# Exploring a minibinder for S100-A7

The target is human protein S100-A7.

Target sequence: SNTQAERSIIGMIDMFHKYTRRDDKIEKPSLLTMMKENFPNFLSACDKKGTNYLADVFEKKDKNEDKKIDFSEFLSLLGDIATDYHKQSHGAAPCSGGSQ

Starting binder: SNPFVVVIIFILIELELEDFENGLSEKEVIKYFRKSVRLFMKSLGVSDEELLEEAISNLKDLIEERKQ

The two are predicted to dock like this:
């Protein structure tokens, strides 16, 4: 049986592949759909703060500028979202956005 | 359960280990971790205290390892 960590990795791969095309990368419309389907409350918190998180998220994560998001860039996005919750636990407002 | 829940929790563990390495006490780290996980679970409409306590136990083990 799989450990919790192994199940997490498998789940990340499965979620990534729900949104990829044949080249195993995510195009911009699919990334926006993934965010809306899986993180609607995070996006709502950003909207309430006056931040349109979706407006530039694709370009920020497309580090190699090939107009597509690979698995490592997808994981970086999940890290950014987790970082926001971590900052909130330390007193930051939701969707603070302030780091690298 | 939602697979993003487990993934985000693992990432939050790493962020709190960084806090510990930057000088926060174990007590502070556990407090902030619990708060961040609960904020995240609430945003998903999920409540899973068993998973939270398991994650806290894992974090405590990792902190103890870092004290060596």
């Amino acid at each position: 049986s799989n450990t919790q960590a192994e199940r997490s990795i498998i789940g990340m791969i499965d979620m990534f592949h729900k949104y990829t095309r044949r080249d195993d990368k995510i195009e911009k419309p699919s990334l926006l759909t993934m965010m809306k389907e899986n993180f609607p409350n995070f996006l709502s918190a950003c909207d309430k703060k006056g931040t349109n998180y979706l407006a530039d998220v694709f370009e920020k994560k497309d580090k190699n500028e090939d107009k597509k998001i690979d698995f490592s860039e997808f994981l970086s996005l999940l890290g950014d979202i987790a970082t926001d919750y971590h900052k909130q636990s330390h007193g930051a407002a939701p969707c603070s956005g302030g780091s690298q | 359960s939602n697979p993003f829940v487990v993934v985000i929790i693992f990432i939050l563990i790493e962020l709190e280990l960084e806090d510990f390495e930057n000088g926060l006490s174990e007590k502070e780290v556990i407090k902030y971790f619990r708060k961040s996980v609960r904020l995240f679970m609430k945003s998903l409409g999920v409540s899973d205290e068993e998973l939270l306590e398991e994650a806290i136990s894992n974090l405590k083990d990792l902190i103890e390892e870092r004290k060596q």

All structures and binding outcomes here are computed predictions, not measurements.

## Round 1: F4I, S43A, L44T, E54S

Q: Binder F4 nestles among target M15, M34, N38, F39, F74 and L78, while binder S43 hydrogen-bonds to target N41 and Y85. L44 and E54 only graze the target. Could you please say whether these substitutions favour binding?

A: No, they are predicted to be unfavourable, so the starting design remains the parent. No reliable pose emerges to show which is responsible.

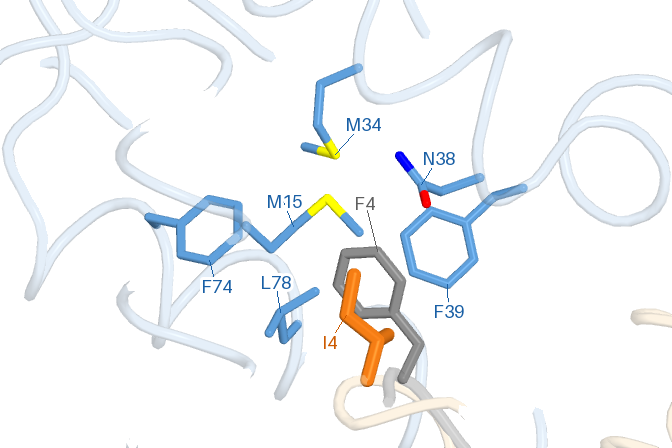
F4I near target M15, F39 and L78, with the old side chain gray, the new one orange and target residues blue. Each close-up shows one of several predicted models, with close polar atoms joined by dashes; the text follows the consensus of the predictions, so the two can differ.

## Round 2: F40L

Q: Binder F40 rests against target Y85. I'm curious: does leucine leave the target bound more firmly?

A: No, about as firmly in the prediction, and the parent stays. Leucine also reaches Y85, suggesting this contact needs no aromatic ring.

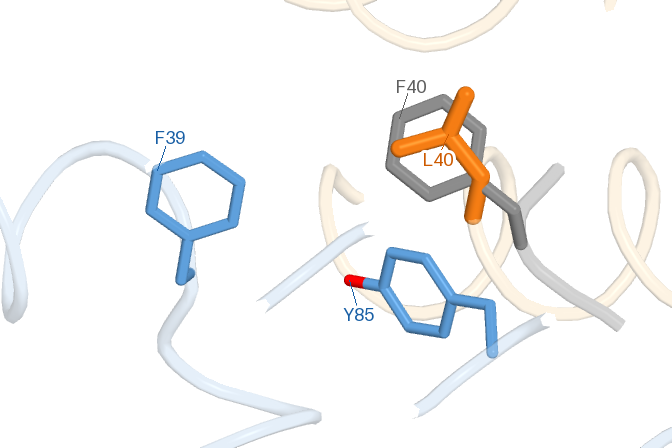
F40L beside target F39 and Y85.

## Round 3: F10Q, S36Q, L39S, F40V

Q: Binder F10 touches target A5 and S8, S36 skims the target, and L39 and F40 meet target Q88 and Y85, respectively. Keep or toss these substitutions?

A: Toss; predicted binding worsens. The pose is uncertain, but losing so much hydrophobic surface may be the cause.

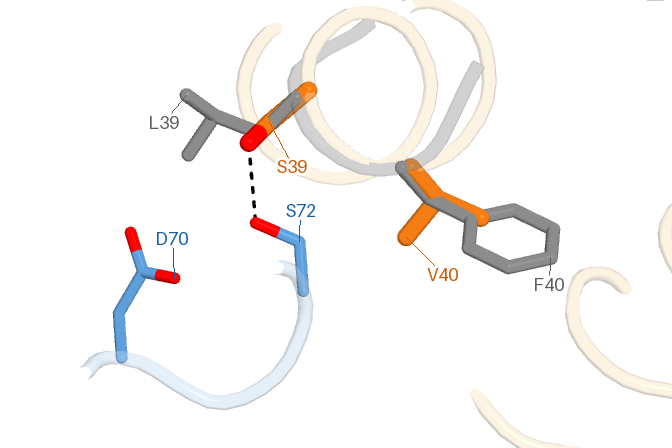
L39S and F40V near target D70 and S72, with the parent overlaid on the variant.

## Round 4: L15S

Q: Binder L15 leans on target H86. Is the serine variant likely to gain or lose affinity?

A: It is predicted to lose affinity and is dropped. No dependable pose appears; small, polar serine probably cannot cover the histidine ring as leucine does.

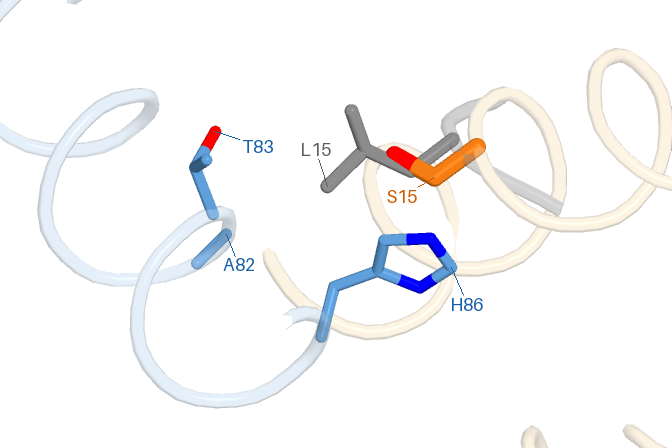
L15S beside target A82, T83 and H86.

## Round 5: Y32G

Q: Binder Y32 lies against target S89 and H90, with a backbone hydrogen bond to S89. True or false: glycine would cost some binding.

A: True, predicted binding falls, and the parent stays. The variant's placement is unclear. Glycine removes the ring and favours helices less, and either could matter.

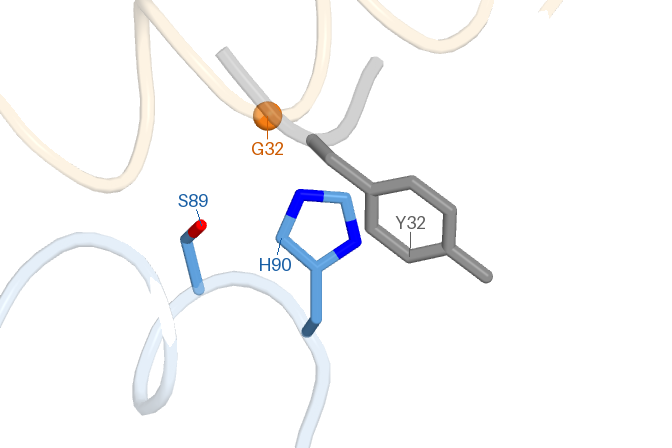
Y32G beside target S89 and H90.

## Round 6: V7Y, F10Q, L15S, S36H

Q: Binder V7 and F10 cover target A5, S8 and M12, while binder L15 meets target H86, which binder S36 brushes. Would you expect these substitutions to loosen the hold?

A: Yes, the modelled hold loosens, with no trustworthy pose, so they are dropped. L15S, unfavourable alone, may be explanation enough.

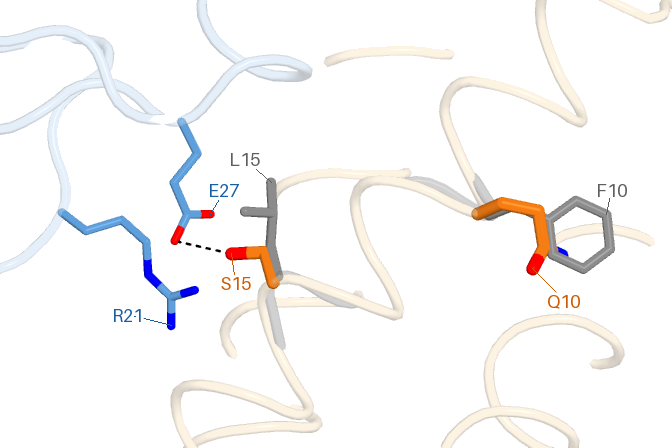
L15S and F10Q near target R21 and E27, with the parent overlaid on the variant.

## Round 7: V7M, L15P, L39W

Q: Binder V7 contacts target S8 and M12, while binder L15 and L39 meet target H86 and Q88, respectively. May I ask whether these substitutions are favourable?

A: No, the prediction is unfavourable, and the parent stays. The pose is unresolved, though proline is a suspect because it could distort the binder's first helix.

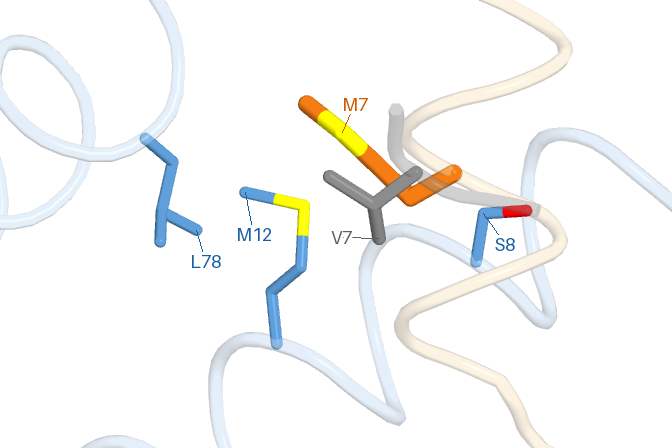
V7M beside target S8, M12 and L78.

## Round 8: S43D

Q: Binder S43 hydrogen-bonds to target Y85 and has a backbone hydrogen bond with target N41. In your view, does aspartate bind the target more firmly?

A: Yes, far more firmly by prediction, making this the new parent. D43 keeps both bonds and now presses against N41, while binder F40 gains contact with target F39. The carboxylate may accept a stronger hydrogen bond from the Y85 hydroxyl.

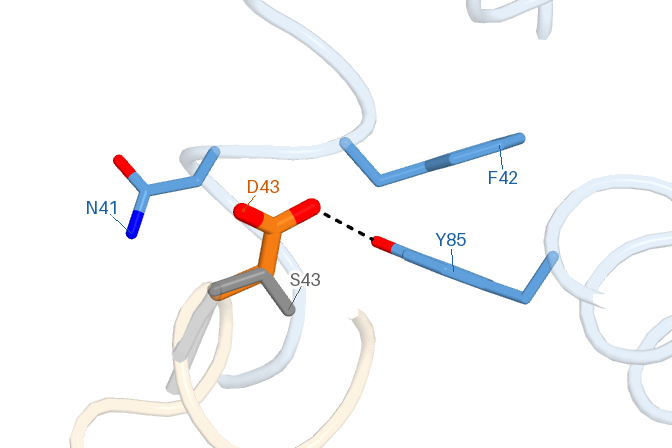
S43D beside target N41, F42 and Y85.

## Round 9: I11M, L39I, K42Q, L44T

Q: Binder I11 sits on target L78, G79 and A82, and binder L39 on target Y85 and Q88. K42 and L44 have little contact with the target. Keep or toss?

A: Keep; predicted binding improves, and all four enter the parent. M11 and I39 retain the same partners, and binder L15 adds target A82. Flexible methionine may fit its patch better, but its contribution is not isolated.

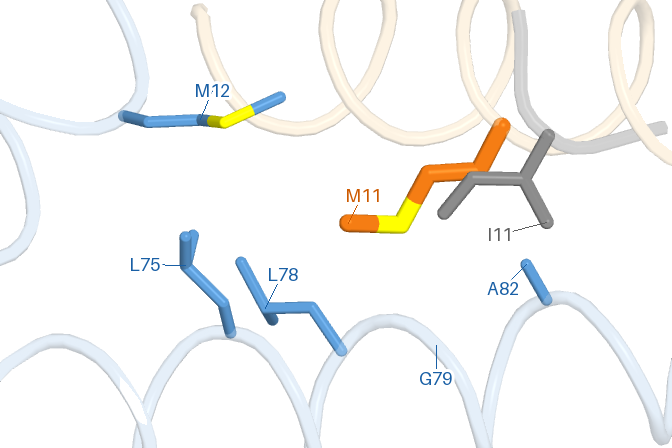
I11M beside target L78, G79 and A82.

## Round 10: I13L, I39R, F40W

Q: Binder I13 grazes target Q4, I39 touches target Y85 and Q88, and F40 meets target F39 and Y85. Is this variant likely to gain or lose affinity?

A: It is predicted to gain slightly and becomes the parent. R39 lies along target Y85 and hydrogen-bonds to Q88, W40 keeps both aromatic partners, and L13 makes no lasting contact. Arginine's polar tip or tryptophan's broader ring could be helping.

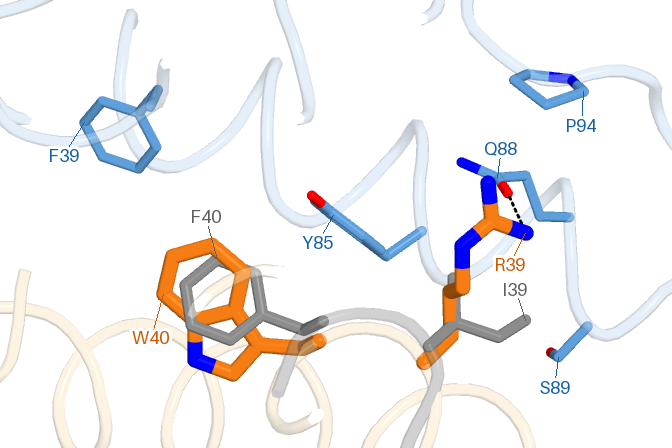
I39R and F40W beside target F39, Y85 and Q88.

## Round 11: M11I, R38E, R39D, W40L

Q: Binder M11 touches target L78 and A82, R39 and W40 together engage target F39, Y85 and Q88, and binder R38 has no steady partner. True or false: these substitutions cost binding.

A: True, the predicted loss is large, and they are discarded. I11 keeps its partners, but D39 loses the bond to target Q88 and L40 loses target F39. These losses, or the two charge reversals, may be responsible.

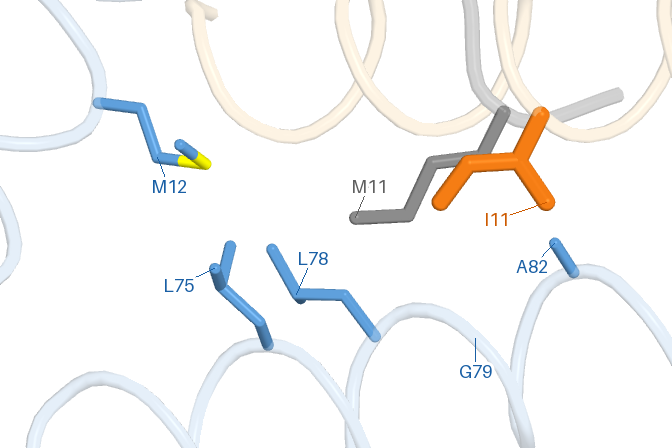
M11I beside target L78 and A82.

## Round 12: E21D, D43A, E54S

Q: Binder D43 bonds to target N41 and Y85. Binder E54 hydrogen-bonds to target Q4 and forms a salt bridge with target R7, while binder E21 lacks steady contact. Would these substitutions loosen the hold?

A: Yes, the computed hold loosens greatly, so the parent stays. No reliable pose forms, plausibly because two interface carboxylates disappear together.

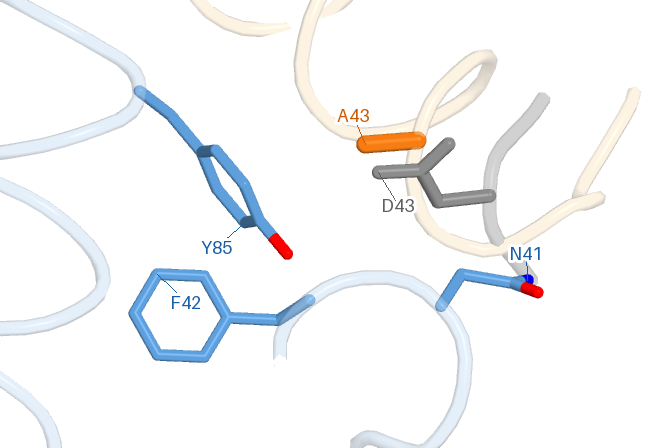
D43A beside target N41, F42 and Y85.

## Round 13: N58E

Q: Binder N58 hydrogen-bonds to target Q4. Could you say whether glutamate is a favourable change?

A: It is predicted to be about neutral and is not adopted. E58 makes no steady contact, suggesting that the bond contributes little.

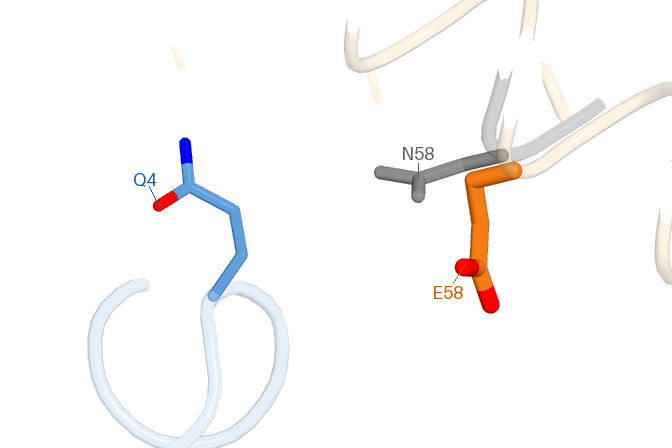
N58E beside target Q4.

## Round 14: F4I, R39D, E54A

Q: Binder F4 fills the pocket around target M34 and F74, R39 bonds to target Q88, and E54 to target Q4 and R7. I wonder, does this variant bind more firmly?

A: No, far less firmly by prediction, and it is dropped. I4 no longer reaches M34 or F74, D39 only brushes target Y85, and A54 loses its partners. Poorer pocket filling and missing polar bonds may both contribute.

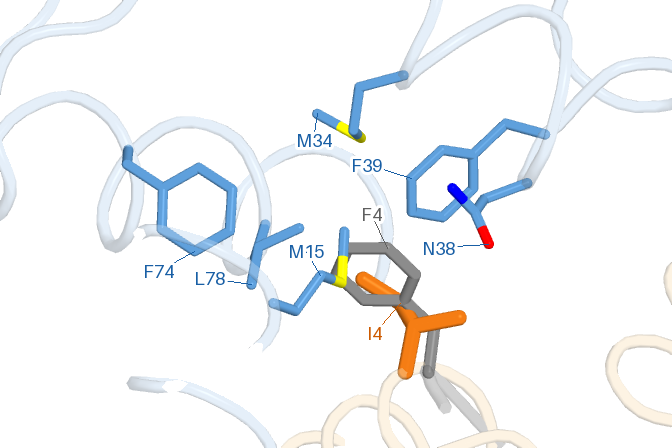
F4I among target M15, M34, F39 and F74.

## Round 15: F4M, I9L, L12Y, E54T

Q: Binder F4 occupies that same pocket, I9 skims target Q4, L12 covers target A82, Y85 and H86, and E54 engages target Q4 and R7. Keep or toss?

A: Toss; predicted binding worsens sharply. Without a dependable pose, contacts cannot explain why.

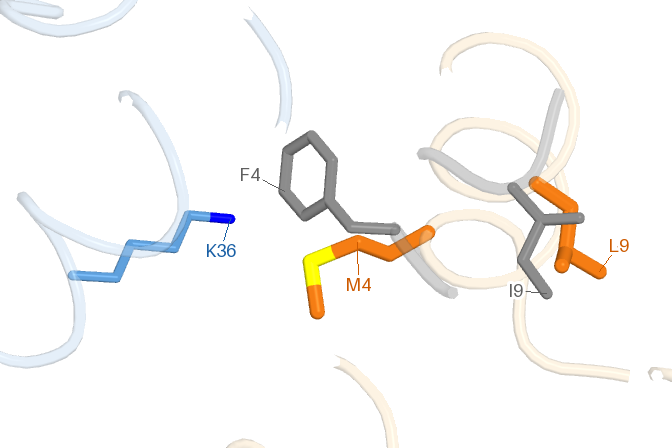
F4M and I9L near target K36, with the parent overlaid on the variant.

## Round 16: S1A, V7M, Y32I

Q: Binder S1 has no steady partner, V7 lies on target S8, G11 and M12, and Y32 on target S89 and H90. Assess whether affinity is likely to rise or fall.

A: It is predicted to fall steeply, and the parent stays. The pose is uncertain; methionine may crowd valine's site, or the tyrosine ring may be missed, as in round 5.

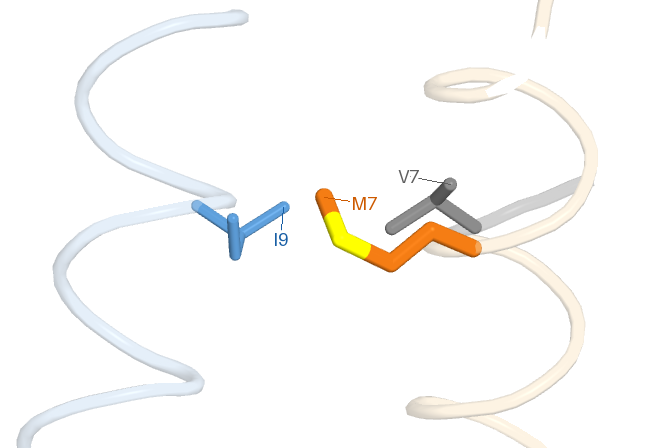
V7M near target I9, with the parent overlaid on the variant.

## Round 17: S1P, R39N, D43A

Q: Binder S1 lacks steady contact, R39 bonds to target Q88, and D43 to target N41 and Y85. True or false: these substitutions cost binding.

A: True, predicted binding drops greatly, and they are discarded. N39 still bonds to Q88, and A43 keeps the backbone bond to N41 but loses the hydrogen bond to Y85. This points toward D43A, without isolating it.

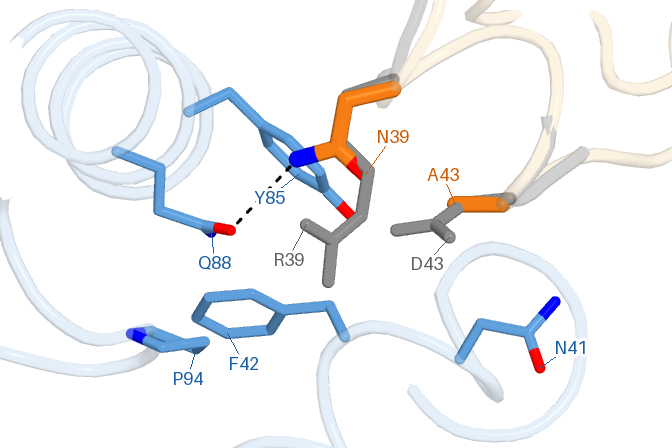
D43A and R39N beside target N41, Y85 and Q88.

## The resulting design

The best design comes from round 10 and carries I11M, I13L, L39R, F40W, K42Q, S43D and L44T. It is predicted to bind far better than the start, with a confidently modelled interface.

Final sequence: SNPFVVVIIFMLLELELEDFENGLSEKEVIKYFRKSVRRWMQDTGVSDEELLEEAISNLKDLIEERKQ

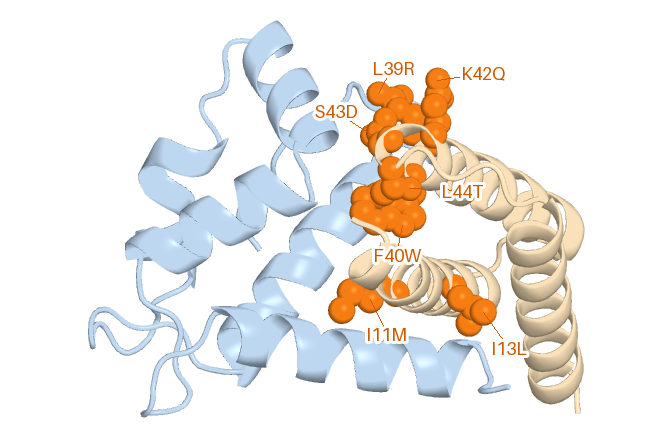
The final complex, with the target pale blue, the binder pale orange and side chains that differ from the start as orange spheres.

## What S100-A7 wants from a binder

Along the binder's first helix, the predictions favour a hydrophobic face: phenylalanine at 4 in the pocket lined by target M34, F39 and F74, compact valine at 7, methionine at 11 on target L78, and leucines at 12 and 15 against target A82 and H86. Of these, only position 15 is tested alone.

On the second helix, the clearest preference is aspartate at 43, beside target N41 and Y85. The predictions also favour tyrosine at 32 against target S89 and H90 and, more tentatively, arginine at 39 and a large hydrophobic residue at 40. On the third helix, glutamate at 54 complements target R7, while position 58 appears tolerant.

The predictions argue against serine at 15 and glycine at 32. Combined substitutions also suggest avoiding the loss of the ring at 4, aspartate at 39, proline within the first helix, and removal of the carboxylates at 43 and 54.